# Shaping a nanobody against a rotifer DED protein

A phenylalanine on one of the target's helices sat in the middle of the modelled binding site, with hydrophobic neighbours around it and charged residues toward the edges. The target was a DED domain-containing protein from Bdelloidea, the bdelloid rotifers, and the binder was a nanobody. Everything said here about structures and binding came from computational prediction rather than measurement.

The target sequence, possibly one domain of the full protein: MDQNSLRLRTLLIDIGDKLSNDDRITLGFLLADDVPRRDLDTIARDKRTSMNIIWETLINRQKITPENVDYLILRLENIRRMDLVRQLKQYSSTVKSGNPVVKSSTSSDLFNRIDP

The starting nanobody: QVQLVESGGGLVQPGGSLRLSCAASGRISSLPIMNWVRQPPGKGLEWVSGISGRGNFKVYADSVEGRFTIIRDNDKKMVYLQMTSLKTEDTAVYYCAKDYNIPILKSRPIASEGQGTQVTVSS

A model of the two together, with the target as the first chain:
Amino acid sequence: MDQNSLRLRTLLIDIGDKLSNDDRITLGFLLADDVPRRDLDTIARDKRTSMNIIWETLINRQKITPENVDYLILRLENIRRMDLVRQLKQYSSTVKSGNPVVKSSTSSDLFNRIDP
Amino acid sequence: QVQLVESGGGLVQPGGSLRLSCAASGRISSLPIMNWVRQPPGKGLEWVSGISGRGNFKVYADSVEGRFTIIRDNDKKMVYLQMTSLKTEDTAVYYCAKDYNIPILKSRPIASEGQGTQVTVSS
């Protein structure tokens, strides 16, 4: 598993753990078109069910990728979880920066990488 | 603009059944998420049940799970609440609402959607 895919899955587990039961149900309504009924039924029937099955379905259907989490940002905004939106935007900003610019101020050697 | 009209309430004995109806008039540009909420006498608004636009996701409050069924007929622009095994605690004015945010539905009345429909469960 590449590093960005692992970072995304770790982030999604953490987000899922922070969702209240009401948040999970409300989010289920917003995901209903993109998630199979089988997965939605787990949210409806088992209030203690982890969101992990839902996350994997969204990744497999390419609604969420390591490079683009805007689909989830919009839906978390709609349920008013702005703390989680901020967390996703921080992740997205890190990924869009790509490799960090060499932070040493001696960047006159643009052709030399410091990392061996 | 969409108008929602509730009907089908009445007086029933404990253990009885009722079916509430919610008729949407006006233009519905999409298949909105629809909910039933209720206001018991002298209390705040309680969320009862919700249904996704296509009907493939249905959720119920713990207090009604197994007794109530939410149904929609998109061709007729109708949403129903089939209630069975009614209890005195189900006495309330019932409203339908097009809002997907359950915390908001639980905490604020839906004042402009109509008068609701009264359900009274009493011996």

Numbering runs sequentially along each chain, without an antibody scheme. In the starting model, the nanobody's I33, F57 and V59 all met that phenylalanine, target F29, while its R54 and D62 formed salt bridges with target D33 and K47. Each candidate carried substitutions in the nanobody and was compared with the parent sequence, meaning the best design up to that point.

## Position 100 and its surroundings

The first candidate combined I to V at position 33, G to N at 50, Y to L at 100 and I to V at 102. I33 had rested against target F29, G50 had grazed it, Y100 had met target L30 and N78, and I102 had lacked a regular partner. The result was a large predicted loss. The model could not place the nanobody reliably, and no single substitution could be blamed.

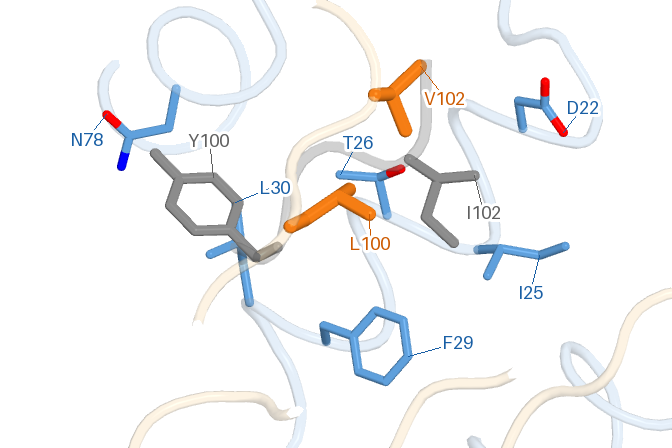
Y to L at position 100 and I to V at 102, overlaid on the parent's pose, with old side chains gray, new ones orange and target residues, including F29, L30 and N78, blue. Dashes in these pictures mark polar contacts in a single prediction; the text follows the consensus of the predictions, so the two can differ.

Next came K to I at position 58, Y to H at 100 and I to V at 102. K58 had only brushed target A44, leaving Y100, against target L30 and N78, as the one real contact among them. The predicted effect was positive, and this became the parent sequence. The contacts did not explain why: I58 still only brushed A44, and neither H100 nor V102 touched the target consistently.

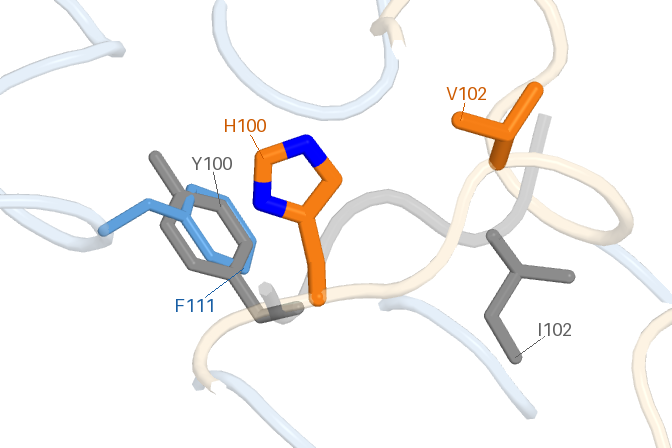
Y to H at position 100 and I to V at 102 near target F111, with the old binder overlaid on the new pose.

H to Y at position 100 then restored tyrosine in place of a histidine with no stable partner. Predicted binding was essentially unchanged, and the parent kept H100. Tyrosine also found no lasting contact here, and the tie suggested that the previous gain had come from position 58, position 102 or both.

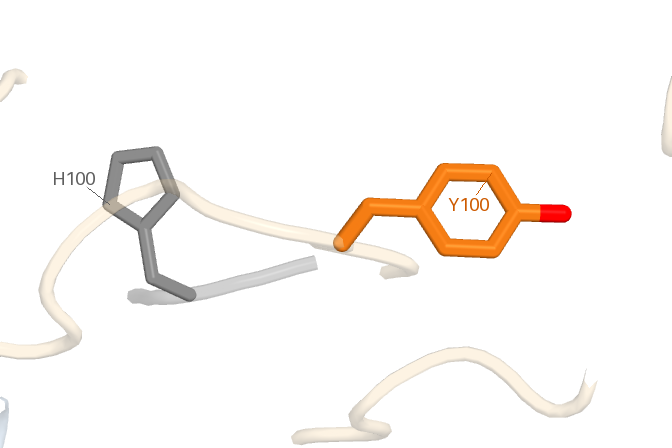
H to Y at position 100, with the old binder overlaid on the new pose and no target residue close enough to draw.

## Across the three binding loops

In the first loop, CDR1, R to S at position 27 replaced an arginine that made no sustained contact with the target. This was predicted to boost binding and was carried forward. S27 had no regular partner either, but the backbone of nanobody N101 gained a hydrogen bond to target N78. The benefit was probably indirect, perhaps through the way the loops settled.

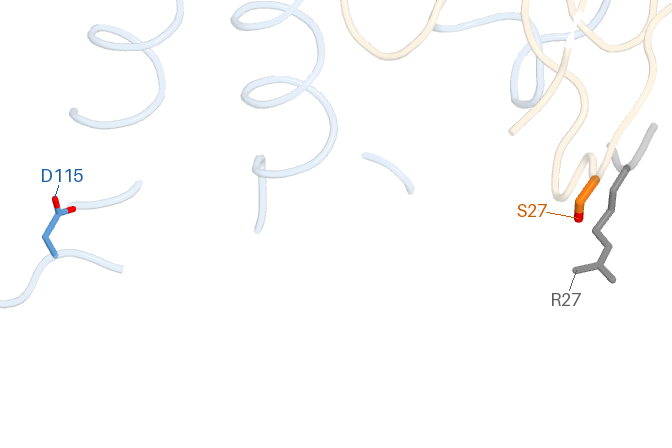
R to S at position 27, shown with target D115.

In CDR3, P to K at position 103 removed a proline that lay against target T26, L30 and I79. A predicted loss followed. The pose shifted and K103 leaned on target D22. Although nanobody V59 and H100 gained contacts, F57 lost target I25, N101 lost its new hydrogen bond, and K106 lost a salt bridge to target D23. In this sequence, the rigid proline may have been holding the loop in a useful shape.

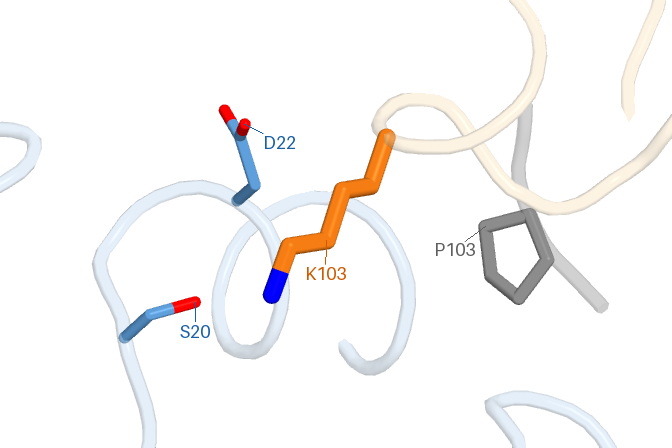
P to K at position 103 near target S20 and D22, with the old binder overlaid on the new pose.

Around CDR2, one candidate joined S to N at position 52, N to R at 56 and V to A at 59. S52 had skimmed target F29 and A32, N56 had touched A32 and hydrogen-bonded to its backbone, and V59 had covered target I25 and F29. The predicted effect was strongly negative. N52 remained marginal and R56 bonded to the backbone of target A32 and V35, but A59 no longer reached I25. CDR3 also lost contacts with target T26, L30 and I79, so reduced packing plausibly outweighed the added hydrogen bonding.

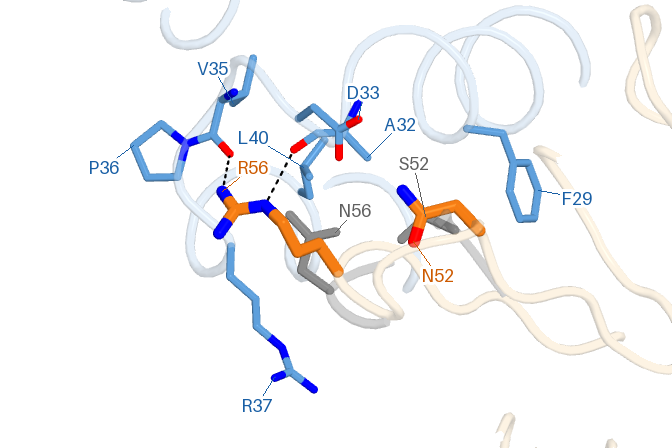
N to R at position 56 and S to N at 52, with target residues including F29, A32, D33 and V35.

Another candidate brought together I to V at position 33, H to Y at 100, V to I at 102 and P to K at 103. Beforehand, I33 had touched target F29, H100 had no consistent partner, V102 had met target N78, and P103 had met target T26, L30 and I79. The combination gave a predicted gain and became the parent sequence.

In a shifted pose, V33 kept F29 and Y100 lay across target T26, L30 and N78. I102 contacted target D22 and I25, while its backbone hydrogen-bonded to T26. K103 touched D22, formed a salt bridge with target D23 and hydrogen-bonded to the backbone of I79. Nanobody W47 also reached I25 and V59 traded F29 for target A44 and K47, while N56 and F57 lost some packing. Lysine had been unfavorable alone, so its fit with this acidic edge apparently depended on the accompanying substitutions.

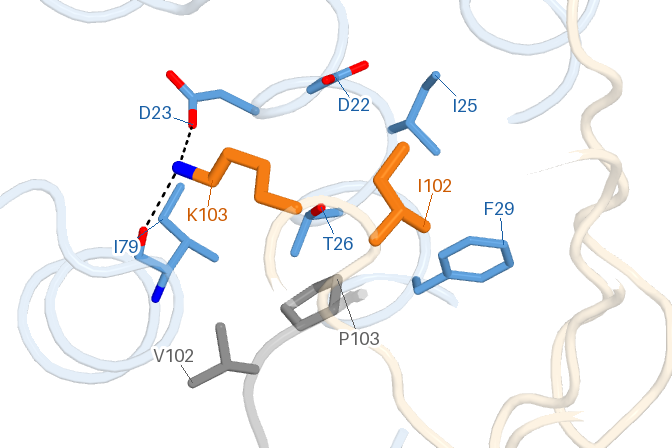
P to K at position 103 and V to I at 102 near target D22, D23, I25, T26 and I79, with the old binder overlaid on the new pose.

## The surface facing target F29

G to L at position 50 added a branched side chain where glycine had just grazed target F29. It was predicted to diminish binding sharply, and no dependable complex emerged. Glycine has no side chain, and leucine probably demanded room that the interface lacked.

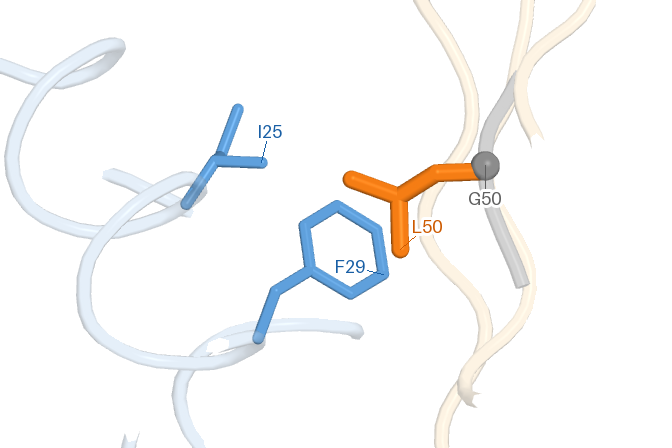
G to L at position 50, overlaid on the parent's pose beside target I25 and F29.

G to E at position 53 was tested with N to D at 56 and V to T at 59. G53 had no regular contact, N56 had bonded to the backbone of target A32, and V59 had met target I25, A44 and K47. The predicted loss was large, with the nanobody's placement left uncertain. New negative charges near target D33 or added polarity at position 59 could have contributed, but their effects could not be separated.

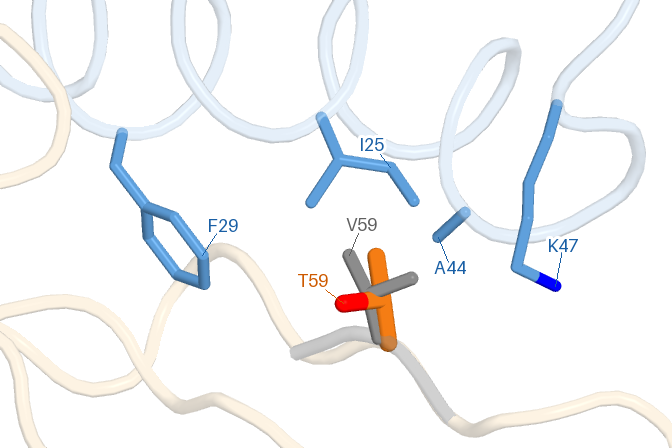
V to T at position 59, overlaid on the parent's pose with target I25, F29, A44 and K47.

The next candidate carried V to W at position 33, I to T at 58 and I to N at 102. V33 had touched target F29, I58 had brushed target A44, and I102 had engaged target D22, I25 and T26. Together they had a strongly negative predicted effect and yielded no trustworthy arrangement. Tryptophan may have crowded F29, and asparagine may have been a poor partner for the hydrophobic I25.

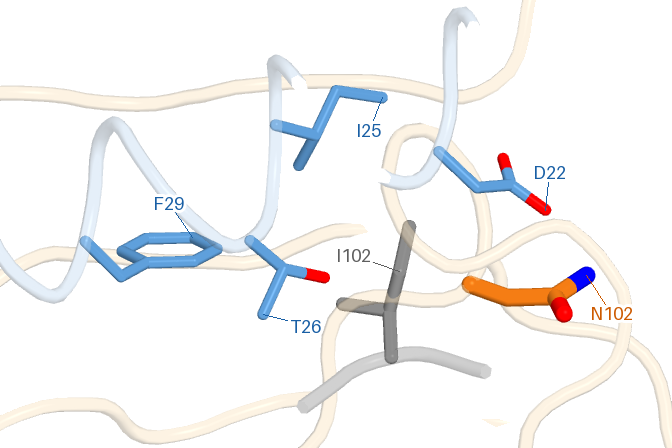
I to N at position 102, overlaid on the parent's pose with target D22, I25, T26 and F29.

## The aromatic contacts and position 101

Y to F at position 100 removed the hydroxyl from a ring lying on target T26, L30 and N78. The predicted effect was neutral, and the parent retained tyrosine. Phenylalanine kept the same partners, which suggested that the ring supplied these contacts without much help from the hydroxyl.

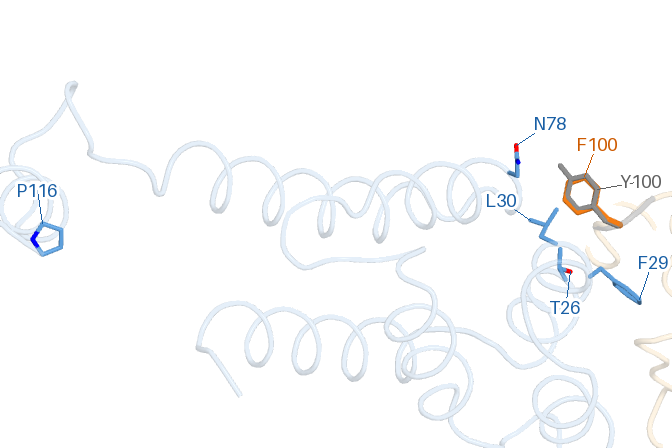
Y to F at position 100, with target residues including T26, L30 and N78.

One residue along, N to S at position 101 shortened a side chain that rested on target T26. This produced a large predicted loss. Serine scarcely reached T26, and nanobody K103 lost both its contact with target D22 and its hydrogen bond to target I79. Asparagine may therefore have helped position the rest of the loop.

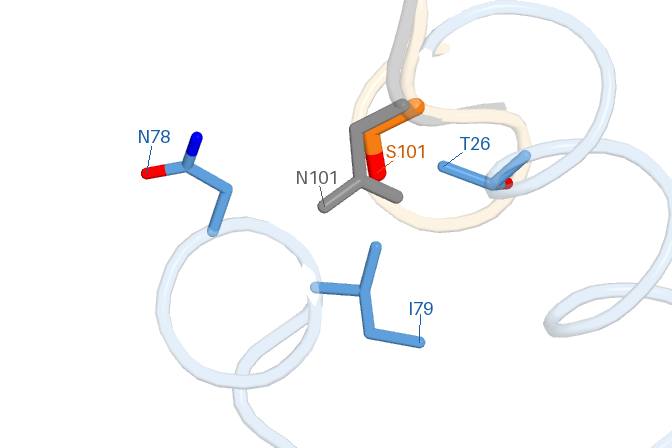
N to S at position 101, shown with target T26, N78 and I79.

F to V at position 57 replaced a ring nestled among target G28, F29, L40, I43 and A44. The substitution was predicted to diminish binding greatly, and the model settled on no convincing pose. Valine was probably too small to span this hydrophobic patch, where the target's glycine and alanine left room for a broad ring.

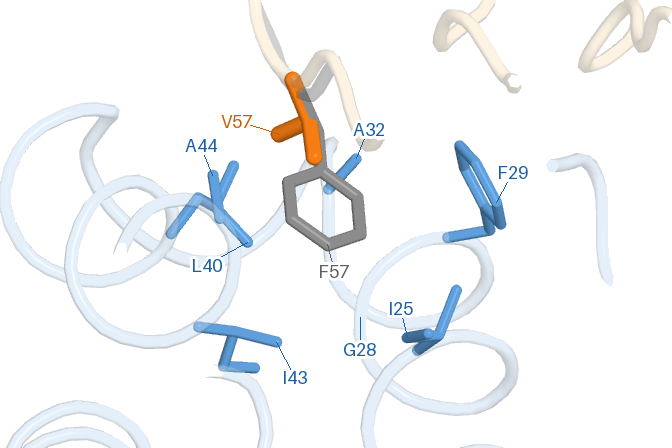
F to V at position 57, overlaid on the parent's pose with target residues including G28, F29, L40, I43 and A44.

N to T at position 101 put a branched polar residue in place of the asparagine against target T26. The predicted effect was strongly negative. Threonine still touched T26, and nanobody R54 and V59 gained packing with target D33 and F29, but W47 lost target I25 while V59 and Y60 lost target K47. Touching T26 was evidently not enough, and asparagine's particular shape may have helped seat the wider interface.

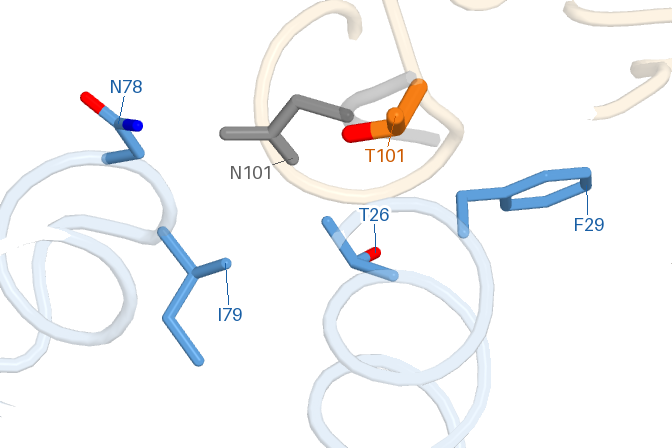
N to T at position 101, shown with target T26, F29, N78 and I79.

A broader candidate combined N to Q at position 56, F to Q at 57, V to W at 59 and I to K at 102. On the target, N56 had bonded to A32, F57 had filled the patch beside F29, V59 had met I25, A44 and K47, and I102 had engaged D22, I25 and T26. A large predicted loss resulted, with no reliable binding geometry. Making two hydrophobic contacts polar while enlarging a third was a plausible cause, though no substitution was isolated.

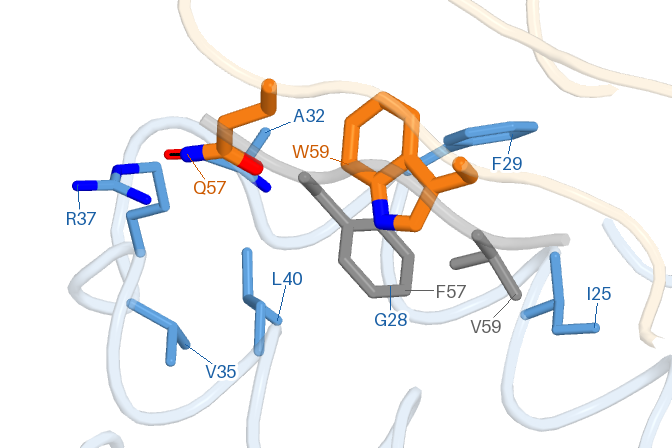
F to Q at position 57 and V to W at 59, with target residues including I25, G28, F29 and L40.

F to L at position 57 offered a different hydrophobic side chain to the ring's partners, target G28, F29, L40, I43 and A44. The predicted loss was severe, and the complex could not be modelled with confidence. Taken with valine, this suggested that the patch needed phenylalanine's size or flatness as well as its hydrophobicity.

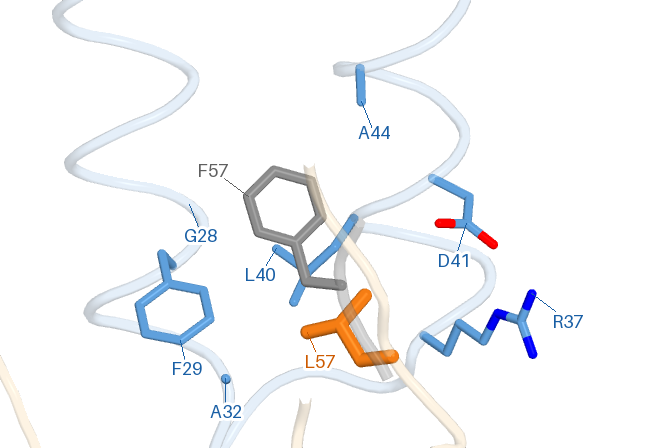
F to L at position 57, with target residues including G28, F29, L40 and A44.

## Along the helix bearing target T26 and F29

V to A at position 33 came with Y to H at 100, N to L at 101 and K to A at 103. On the target, V33 had touched F29, Y100 had covered T26, L30 and N78, N101 had met T26, and K103 had engaged D22, D23 and I79. The set was predicted to diminish binding heavily and left the pose unresolved. Alanine could not supply the lysine's salt bridge, but any of the substitutions might have contributed.

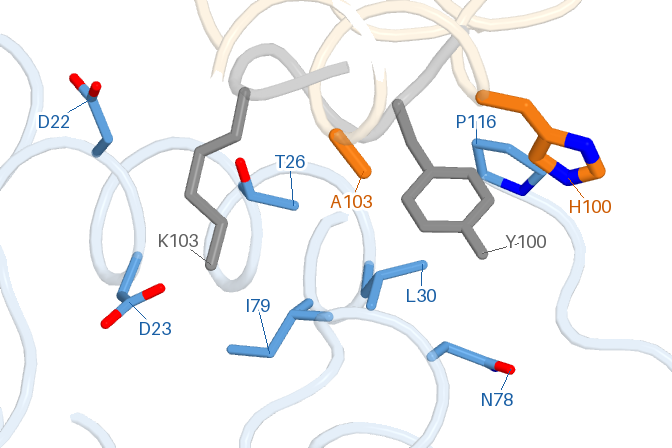
Y to H at position 100 and K to A at 103, overlaid on the parent's pose with target residues including D22, D23, L30 and N78.

G to F at position 50 placed an aromatic ring where glycine had lightly met target F29. Its predicted effect was strongly negative. The ring did contact target T26 and F29, but the nanobody adopted a different pose. As with leucine, the added bulk seemed incompatible with the parent's close approach.

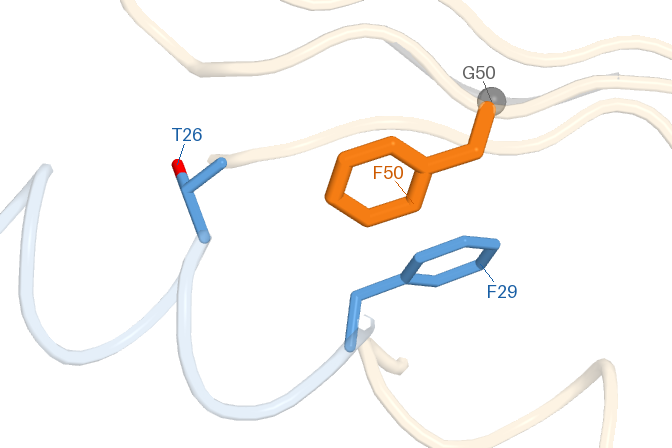
G to F at position 50 beside target T26 and F29, with the old binder overlaid on the new pose.

## The whole interface

The best design overall was the seventh candidate: QVQLVESGGGLVQPGGSLRLSCAASGSISSLPVMNWVRQPPGKGLEWVSGISGRGNFIVYADSVEGRFTIIRDNDKKMVYLQMTSLKTEDTAVYYCAKDYNIKILKSRPIASEGQGTQVTVSS

It differed from the start by R to S at position 27, I to V at 33, K to I at 58 and P to K at 103, with positions 100 and 102 back at their starting residues. It showed a large predicted gain over the start, and its interface was modelled with confidence.

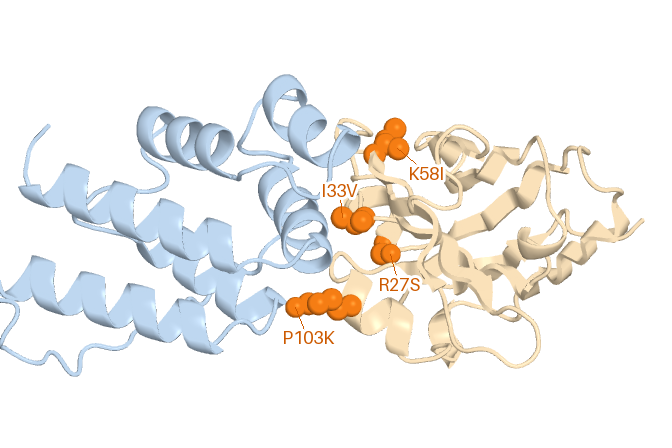
The final complex, with the target pale blue, the nanobody pale orange and side chains that differ from the start as orange spheres.

The predictions favored a hydrophobic centre, with phenylalanine at nanobody position 57 filling the patch formed by target G28, F29, L40, I43 and A44. In the best model, compact V33 and S52 flanked target F29, while W47, V59 and I102 gathered around target I25. Glycine was preferred at position 50 and asparagine at 101, and either tyrosine or phenylalanine served at 100.

Around that centre, the favored design matched the target's charges: nanobody R54 with target D33, D62 with K47, K103 with D23, and K106 with D22. Its N56 added a hydrogen bond to the target backbone. Lysine at 103 was favored only together with its companion substitutions. The clearest things to avoid, according to the predictions, were bulk at position 50, smaller aliphatic side chains at 57, and serine or threonine at 101.